# Nanobody variants against a MutT/nudix family protein

The starting design was a nanobody (VHH) modelled against a MutT/nudix family protein from Saccharospirillaceae, where it sat across a helix, the loop that follows it and a neighbouring patch of strands.

Target sequence: MIEPSLTAAMRHALVTYQPKKLSLDRPKAAVLVPIHTDPEPSVLLTVRASHLNSHPGQVSFPGGMMEPIDPNLAHTALRETEEEVGLSPSGIDVIGELSTAYSKDGVLVYPFVGIVSDPYQSVASPDEIAEIFHVPWQFFASQAPELQAIDRHGMSFHIPHFHYEGHHIWGMTAMILLELINLIEGTDWPTPDFTLATRPGETP

Starting nanobody: QLQLVESGGGLVQAGGSLRLSCTASGSTFAMGWFRQGPGKEREFVAVINVSLGATYYVDSVKGRFTISRDNAKNTLYLQMNSLKSEDTAVYYCAASEQGNRFFAYWGKGTRVTVSS

This is the structural model for those sequences.
């Protein structure tokens, strides 16, 4: 089996990467950052169904709330990914964890990066997901993110925005992507330290 | 204060197999294997993320070597198959702790000799 050079770089960087972790008494969720390799490295993203109570129509990673059946948060990410987009956990190689995010709803979000070994068999769950789409990694690597500065109580945060083929990728989803971009591409775009924020991912 | 103890080295014919073990005395963030061949600098072989089980290998051992860990025994393994003479080296177990990305802890090493 031949791996593309980018996914080898991702594996190398992430295997020992030590993300910033939050330890708060708050509800926990996990997301998967799914990396596909064929025909080229790309990130799978979803558009949330318009009838959902939270974040309808927003671009997000597959994922959801931790449940008692989950022995750990990586299992949460894999279980929710299968439910939402039909990708089997056996076809996903979790290669690392990114820093804990804190949603405006007070939920701790644990992002995991997974390489998907199987060609697309993704099937959107129509009750949760309106659309599945893929963004080539090169799209993220070839441009500076659009950064929206916001100030809260003397602290400055930068909210990244990406626009890809009519999709608006922003907020927490883009913050998670930007951390991965910095790690893999060796850039240093500002990323939030959620350990300092009271309302991470908030937009003006 | 973390201690690492390797075992399992020895003499093996080319094409043969060996399994190295390393027992850690405490918790670790990542564990790995390095090796130093005669007259060479120490080089990376393989690493495993303890909590996630994610692994990474140097290209020269991919498909032949497998790193794994037994969480109950706090023991790291390196299964070495299809051994070549160039795999002859002293193999070192190494570990990092939470908050430090460097491998700060090292075992004494175990010698592997691959005969042709």
């Amino acid at each position: 089996m031949i791996e593309p050079s980018l996914t080898a770089a991702m594996r190398h960087a992430l295997v020992t990467y030590q993300p910033k972790k939050l330890s708060l008494d708050r509800p926990k969720a996990a997301v998967l950052v799914p990396i596909h390799t064929d025909p080229e490295p790309s990130v799978l993203l979803t558009v949330r169904a318009s009838h959902l109570n939270s974040h309808p129509g927003q671009v997000s990673f597959p994922g959801g709330m931790m449940e008692p059946i989950d022995p750990n948060l990586a299992h949460t990410a894999l279980r929710e990914t299968e439910e939402e987009v039909g990708l089997s956990p056996s076809g996903i190689d979790v290669i690392g964890e990114l820093s804990t995010a804190y949603s405006k709803d007070g939920v701790l979000v644990y992002p995991f990066v997974g390489i998907v070994s199987d060609p697309y068999q993704s099937v959107a769950s129509p009750d949760e997901i309106a659309e599945i789409f893929h963004v080539p990694w090169q799209f993220f690597a070839s441009q500076a993110p659009e950064l929206q500065a916001i100030d809260r109580h003397g602290m400055s945060f930068h909210i990244p925005h990406f626009h890809y083929e009519g999709h608006h990728i922003w907020g927490m989803t883009a913050m998670i992507l930007l951390e991965l971009i910095n790690l893999i591409e060796g850039t240093d775009w500002p990323t939030p330290d959620f350990t300092l924020a009271t309302r991470p991912g908030e937009t003006p | 204060q973390l201690q690492l103890v390797e075992s399992g080295g020895g003499l093996v014919q080319a094409g043969g197999s060996l399994r190295l073990s390393c027992t850690a005395s405490g918790s670790t963030f990542a564990m790995g294997w390095f090796r130093q061949g005669p007259g060479k600098e120490r080089e990376f072989v393989a690493v495993i993320n303890v909590s996630l089980g994610a692994t990474y290998y140097v290209d020269s051992v991919k498909g032949r070597f497998t790193i794994s860990r037994d969480n109950a025994k706090n023991t790291l393994y390196l299964q070495m198959n299809s051994l070549k003479s160039e795999d002859t080296a002293v193999y070192y177990c190494a570990a990092s702790e939470q908050g430090n990305r460097f491998f700060a802890y090292w075992g004494k090493g175990t010698r592997v000799t691959v005969s042709s």

Residues are numbered sequentially along each chain, not by an antibody scheme. On the helix, nanobody residues V47, N49 and Y56 gathered around target V15. Nanobody F29 lay along target loop residues T16, Y17 and Q18, while E97, G99 and N100 in CDR3 made backbone hydrogen bonds to Q18. Over the strands, nanobody L52 rested against target G96 and F112, and nanobody A54 against target I95.

All structures and binding effects here come from computation, not experiment. Each variant was compared with the parent sequence, the best design up to that point.

## 1. Positions 54 and 101

Mutating A to W at position 54 and R to T at position 101 sharply decreased predicted affinity. A54 had fitted against target I95, whereas R101 only grazed target Q18. The variant could not be placed reliably on the target. Tryptophan may be too bulky for the alanine's space, but neither mutation was tested alone.

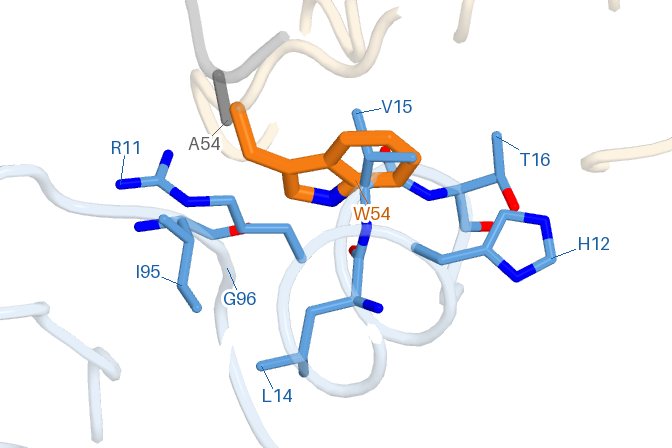
A to W at position 54 is overlaid on the parent's pose near target V15 and I95, with the old side chain gray, the new one orange and target residues blue. The close-ups each come from a single predicted structure, whose polar contacts are dashed; the discussion ignores those that don't recur across predictions.

## 2. Positions 49 and 54

With N to F at position 49 and A to I at position 54, the nanobody was far less likely to bind, by the model. N49 had touched target V15 and hydrogen-bonded to its backbone, a bond that a phenyl ring cannot make. Isoleucine also added bulk beside target I95. Either could explain why no dependable complex emerged.

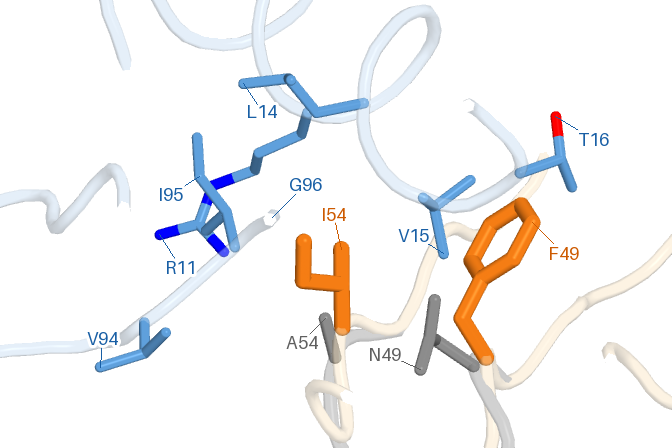
N to F at position 49 and A to I at position 54 are overlaid on the parent's pose near target V15 and I95.

## 3. Positions 99 and 100

The modelled interaction became much weaker with G to A at position 99 and N to D at position 100. Both original residues had made backbone hydrogen bonds to target Q18, and the variant's placement was uncertain. Losing glycine's flexibility or adding a negative charge may have disturbed the loop shape behind those bonds.

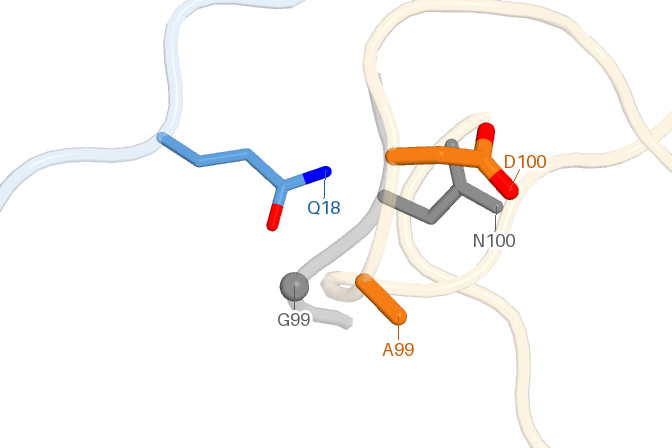
G to A at position 99 and N to D at position 100 are shown on the parent's pose beside target Q18.

## 4. Positions 97 and 99

A variant carrying E to Q at position 97 and G to T at position 99 was predicted to bind far more weakly. Both sites had formed backbone bonds to target Q18, and no trustworthy pose remained. Glycine was also replaced in variant 3, which suggests, without proving, that this part of CDR3 tolerates a side chain poorly.

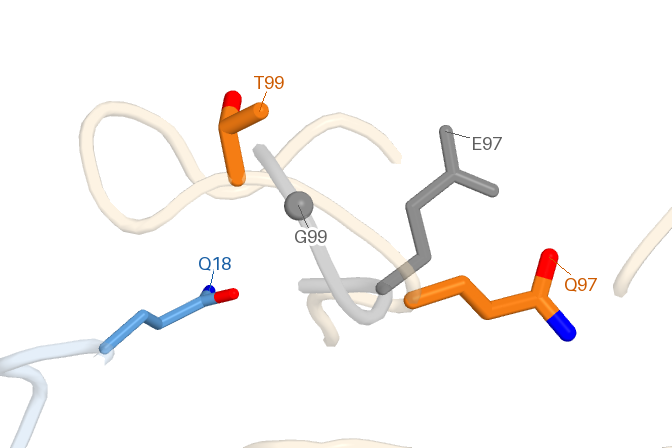
E to Q at position 97 and G to T at position 99 appear on the parent's pose with target Q18.

## 5. Positions 49 and 97

Predicted affinity fell steeply after N to D at position 49 and E to D at position 97. The parent's hydrogen bonds from these sites to target V15 and Q18 gave way to an uncertain interface. Aspartate resembles asparagine in shape but lacks its amide donor, so it may suit the V15 backbone poorly. The mutation at 97 could also have contributed.

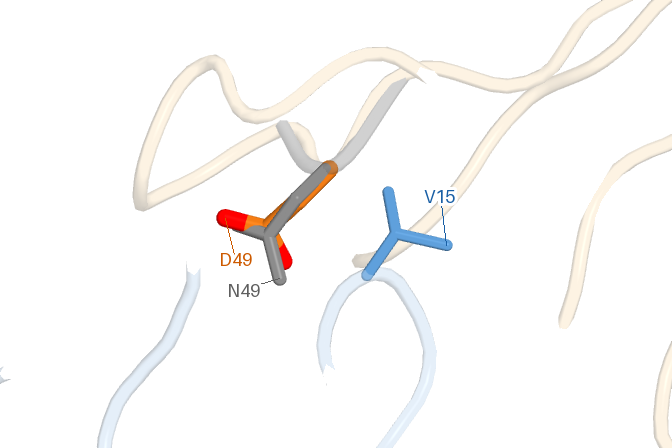
N to D at position 49 is superimposed on the parent's pose beside target V15.

## 6. Position 97

Mutating E to T at position 97 increased predicted affinity, and this variant became the parent sequence. Threonine kept the backbone hydrogen bond to target Q18 that glutamate had made, so the contacts do not explain the gain. An effect on the loop's conformation or charge is possible.

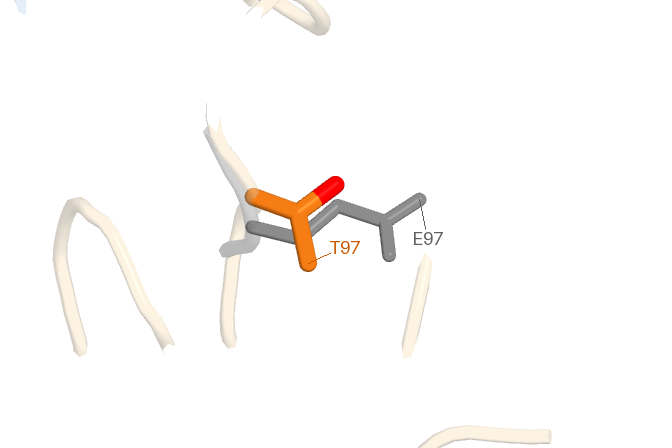
E to T at position 97 is shown, with no target residue near enough to draw.

## 7. Position 29

With F to Y at position 29, the modelled interaction got weaker. Tyrosine still lay along target T16, Y17 and Q18, and it added a hydrogen bond to the Y17 backbone. The contacts alone do not account for the loss, although the cost of stripping water from a hydroxyl can offset a new bond.

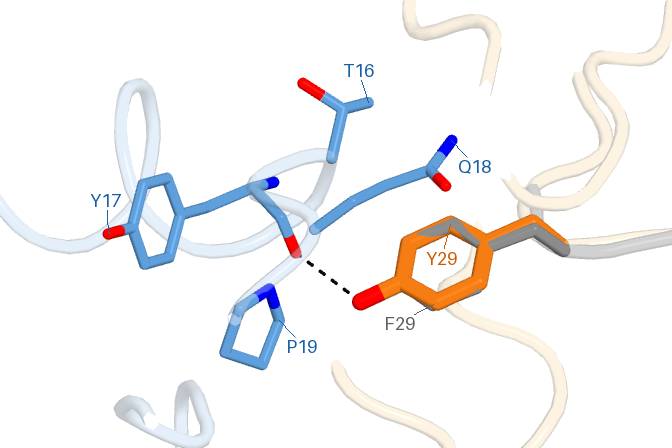
F to Y at position 29 is shown against target T16, Y17, Q18 and P19.

## 8. Positions 30 and 100

Combining A to V at position 30 with N to D at position 100 made binding much less likely, by the model. A30 had only brushed target T16, while N100 had made a backbone bond to target Q18. As in variant 3, which also carried D100, no reliable pose was found. That casts suspicion on the aspartate, though it never appeared alone.

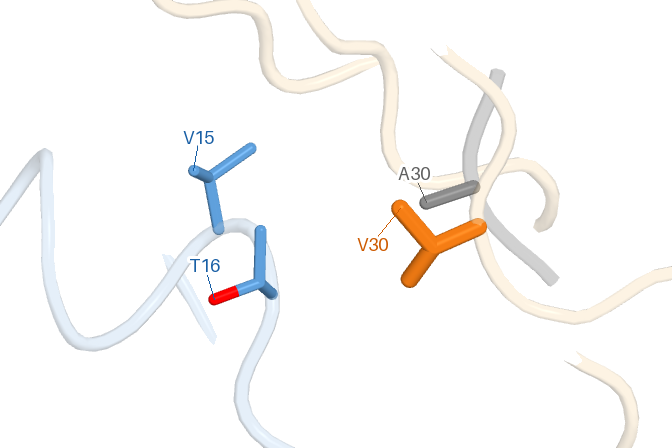
A to V at position 30 is shown near target V15 and T16.

## 9. Positions 29 and 50

F to Y at position 29 together with V to I at position 50 greatly decreased predicted affinity. F29 had covered the target loop, V50 had made no lasting contact, and the variant had no well-defined position. Tyrosine alone had been less damaging, so isoleucine may have acted indirectly, perhaps by shifting its neighbour N49.

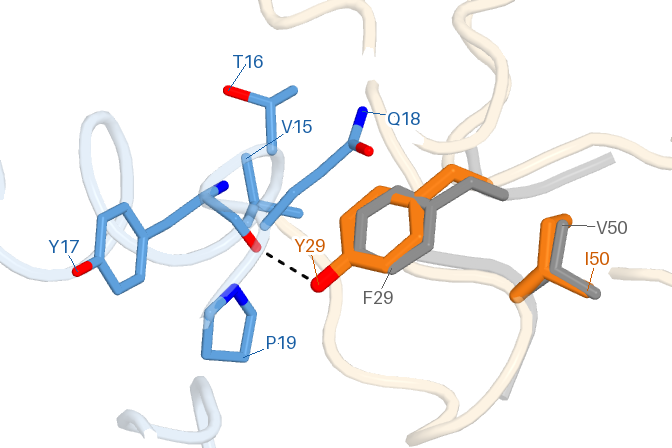
F to Y at position 29 and V to I at position 50 appear with target residues V15 through P19.

## 10. Position 96

The variant with S to I at position 96 was predicted to bind more tightly and became the parent sequence, retaining T97. Serine had scarcely reached target Q18, whereas isoleucine settled against target T16. Nanobody F103 lost its own contact with T16 in the exchange. The branched nonpolar side chain plausibly covered that threonine better.

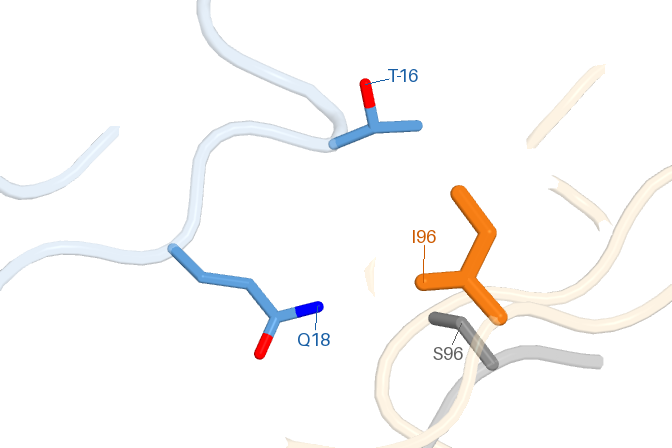
S to I at position 96 is shown with target T16 and Q18.

## 11. Positions 29 and 98

The modelled interaction got stronger with F to Y at position 29 and Q to L at position 98, and both mutations joined the parent sequence. Y29 again kept the ring's loop contacts and bonded to the backbone of target Y17. L98, like the glutamine before it, only skimmed target Q18. Since tyrosine alone had been unfavorable in variant 7, the gain could reflect leucine, the presence of I96, or their combination with Y29.

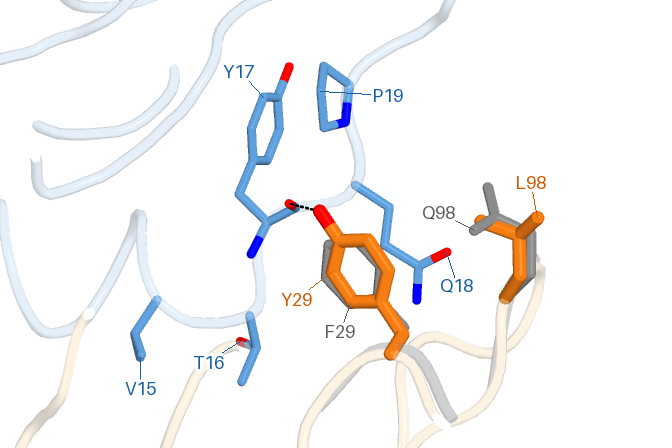
F to Y at position 29 and Q to L at position 98 appear with target residues V15 through P19.

## 12. Position 49

Mutating N to I at position 49 caused a large decrease in predicted affinity. Asparagine had both contacted target V15 and bonded to its backbone, and with isoleucine the nanobody could not be docked convincingly. This single mutation suggests that the site needs a compact polar amide, in keeping with variants 2 and 5.

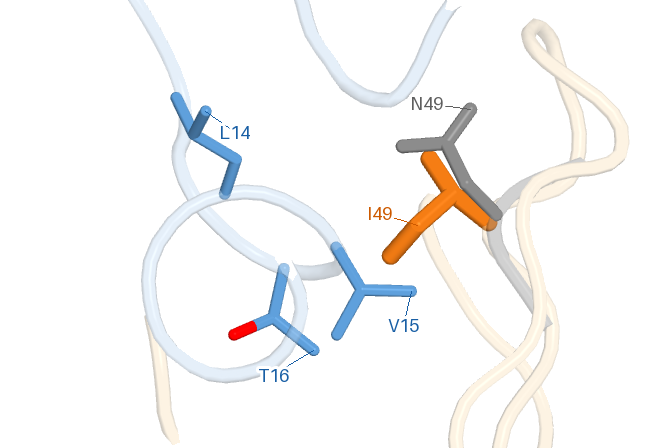
N to I at position 49 is overlaid on the parent's pose near target L14, V15 and T16.

## 13. Position 47

With V to L at position 47, the nanobody was predicted to bind much more weakly. V47 had nestled against target V15, and the variant gave no credible binding arrangement. Leucine is also hydrophobic but is longer and branches farther from the backbone, so shape was probably the difficulty.

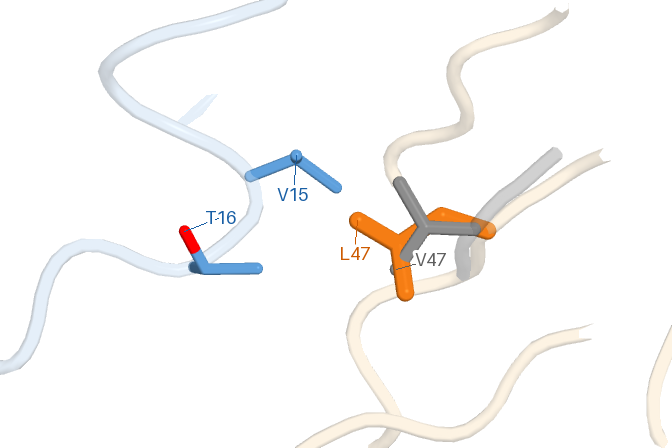
V to L at position 47 is shown beside target V15 and T16.

## 14. Positions 47 and 96

Binding became far less likely, by the model, after V to I at position 47 and I to H at position 96. The parent residues had rested on target V15 and T16, respectively, and the new interface was unresolved. Extra bulk at 47 would fit variant 13, but putting a polar ring at 96 may have mattered as much.

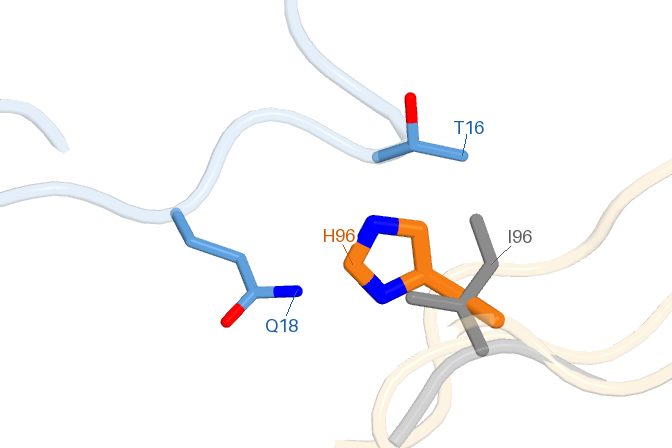
I to H at position 96 is overlaid on the parent's pose near target T16 and Q18.

## 15. Position 56

Mutating Y to E at position 56 greatly weakened the modelled interaction. Tyrosine had spanned target R11, H12 and V15. Glutamate touched H12 and hydrogen-bonded to it, but no longer reached R11 or V15. The new polar contact apparently could not replace the ring's broad coverage of the helix.

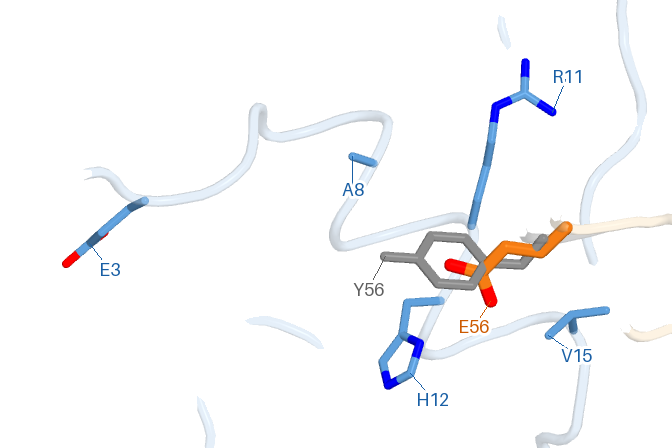
Y to E at position 56 is shown with target A8, R11, H12 and V15.

## The final design and what the target wants

The best design was variant 11, predicted to bind far more tightly than the start and with a confidently modelled interface. It carried F to Y at position 29, S to I at position 96, E to T at position 97 and Q to L at position 98.

Final nanobody: QLQLVESGGGLVQAGGSLRLSCTASGSTYAMGWFRQGPGKEREFVAVINVSLGATYYVDSVKGRFTISRDNAKNTLYLQMNSLKSEDTAVYYCAAITLGNRFFAYWGKGTRVTVSS

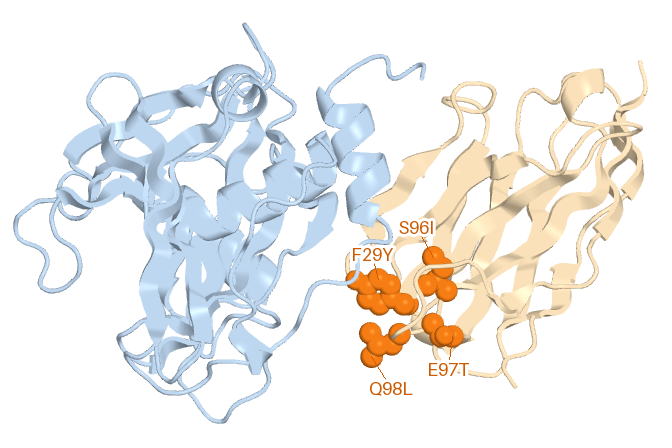
The whole final complex is shown with the target pale blue, the nanobody pale orange and the side chains that differ from the start as orange spheres.

On the target helix, the predictions favor a close fit around V15, with a small valine at nanobody position 47, an asparagine at 49 that bonds to the target backbone, and a broad aromatic tyrosine at 56. Over the strands, the best design kept nanobody L52 and A54, although L52 was never varied and A54 changed only in paired mutations.

Along the target loop, the predictions favor nonpolar isoleucine at 96 against target T16, threonine at 97, and a CDR3 that keeps G99 and N100 with their backbone bonds to target Q18. An aromatic ring at 29 covers this loop, with tyrosine favored only in the design that also held I96 and L98.

The predictions argue against lengthening the side chain at 47, removing the amide at 49 or trading the ring at 56 for an acid. More tentatively, they disfavor added bulk at 50 or 54, replacement of G99 and aspartate at 100.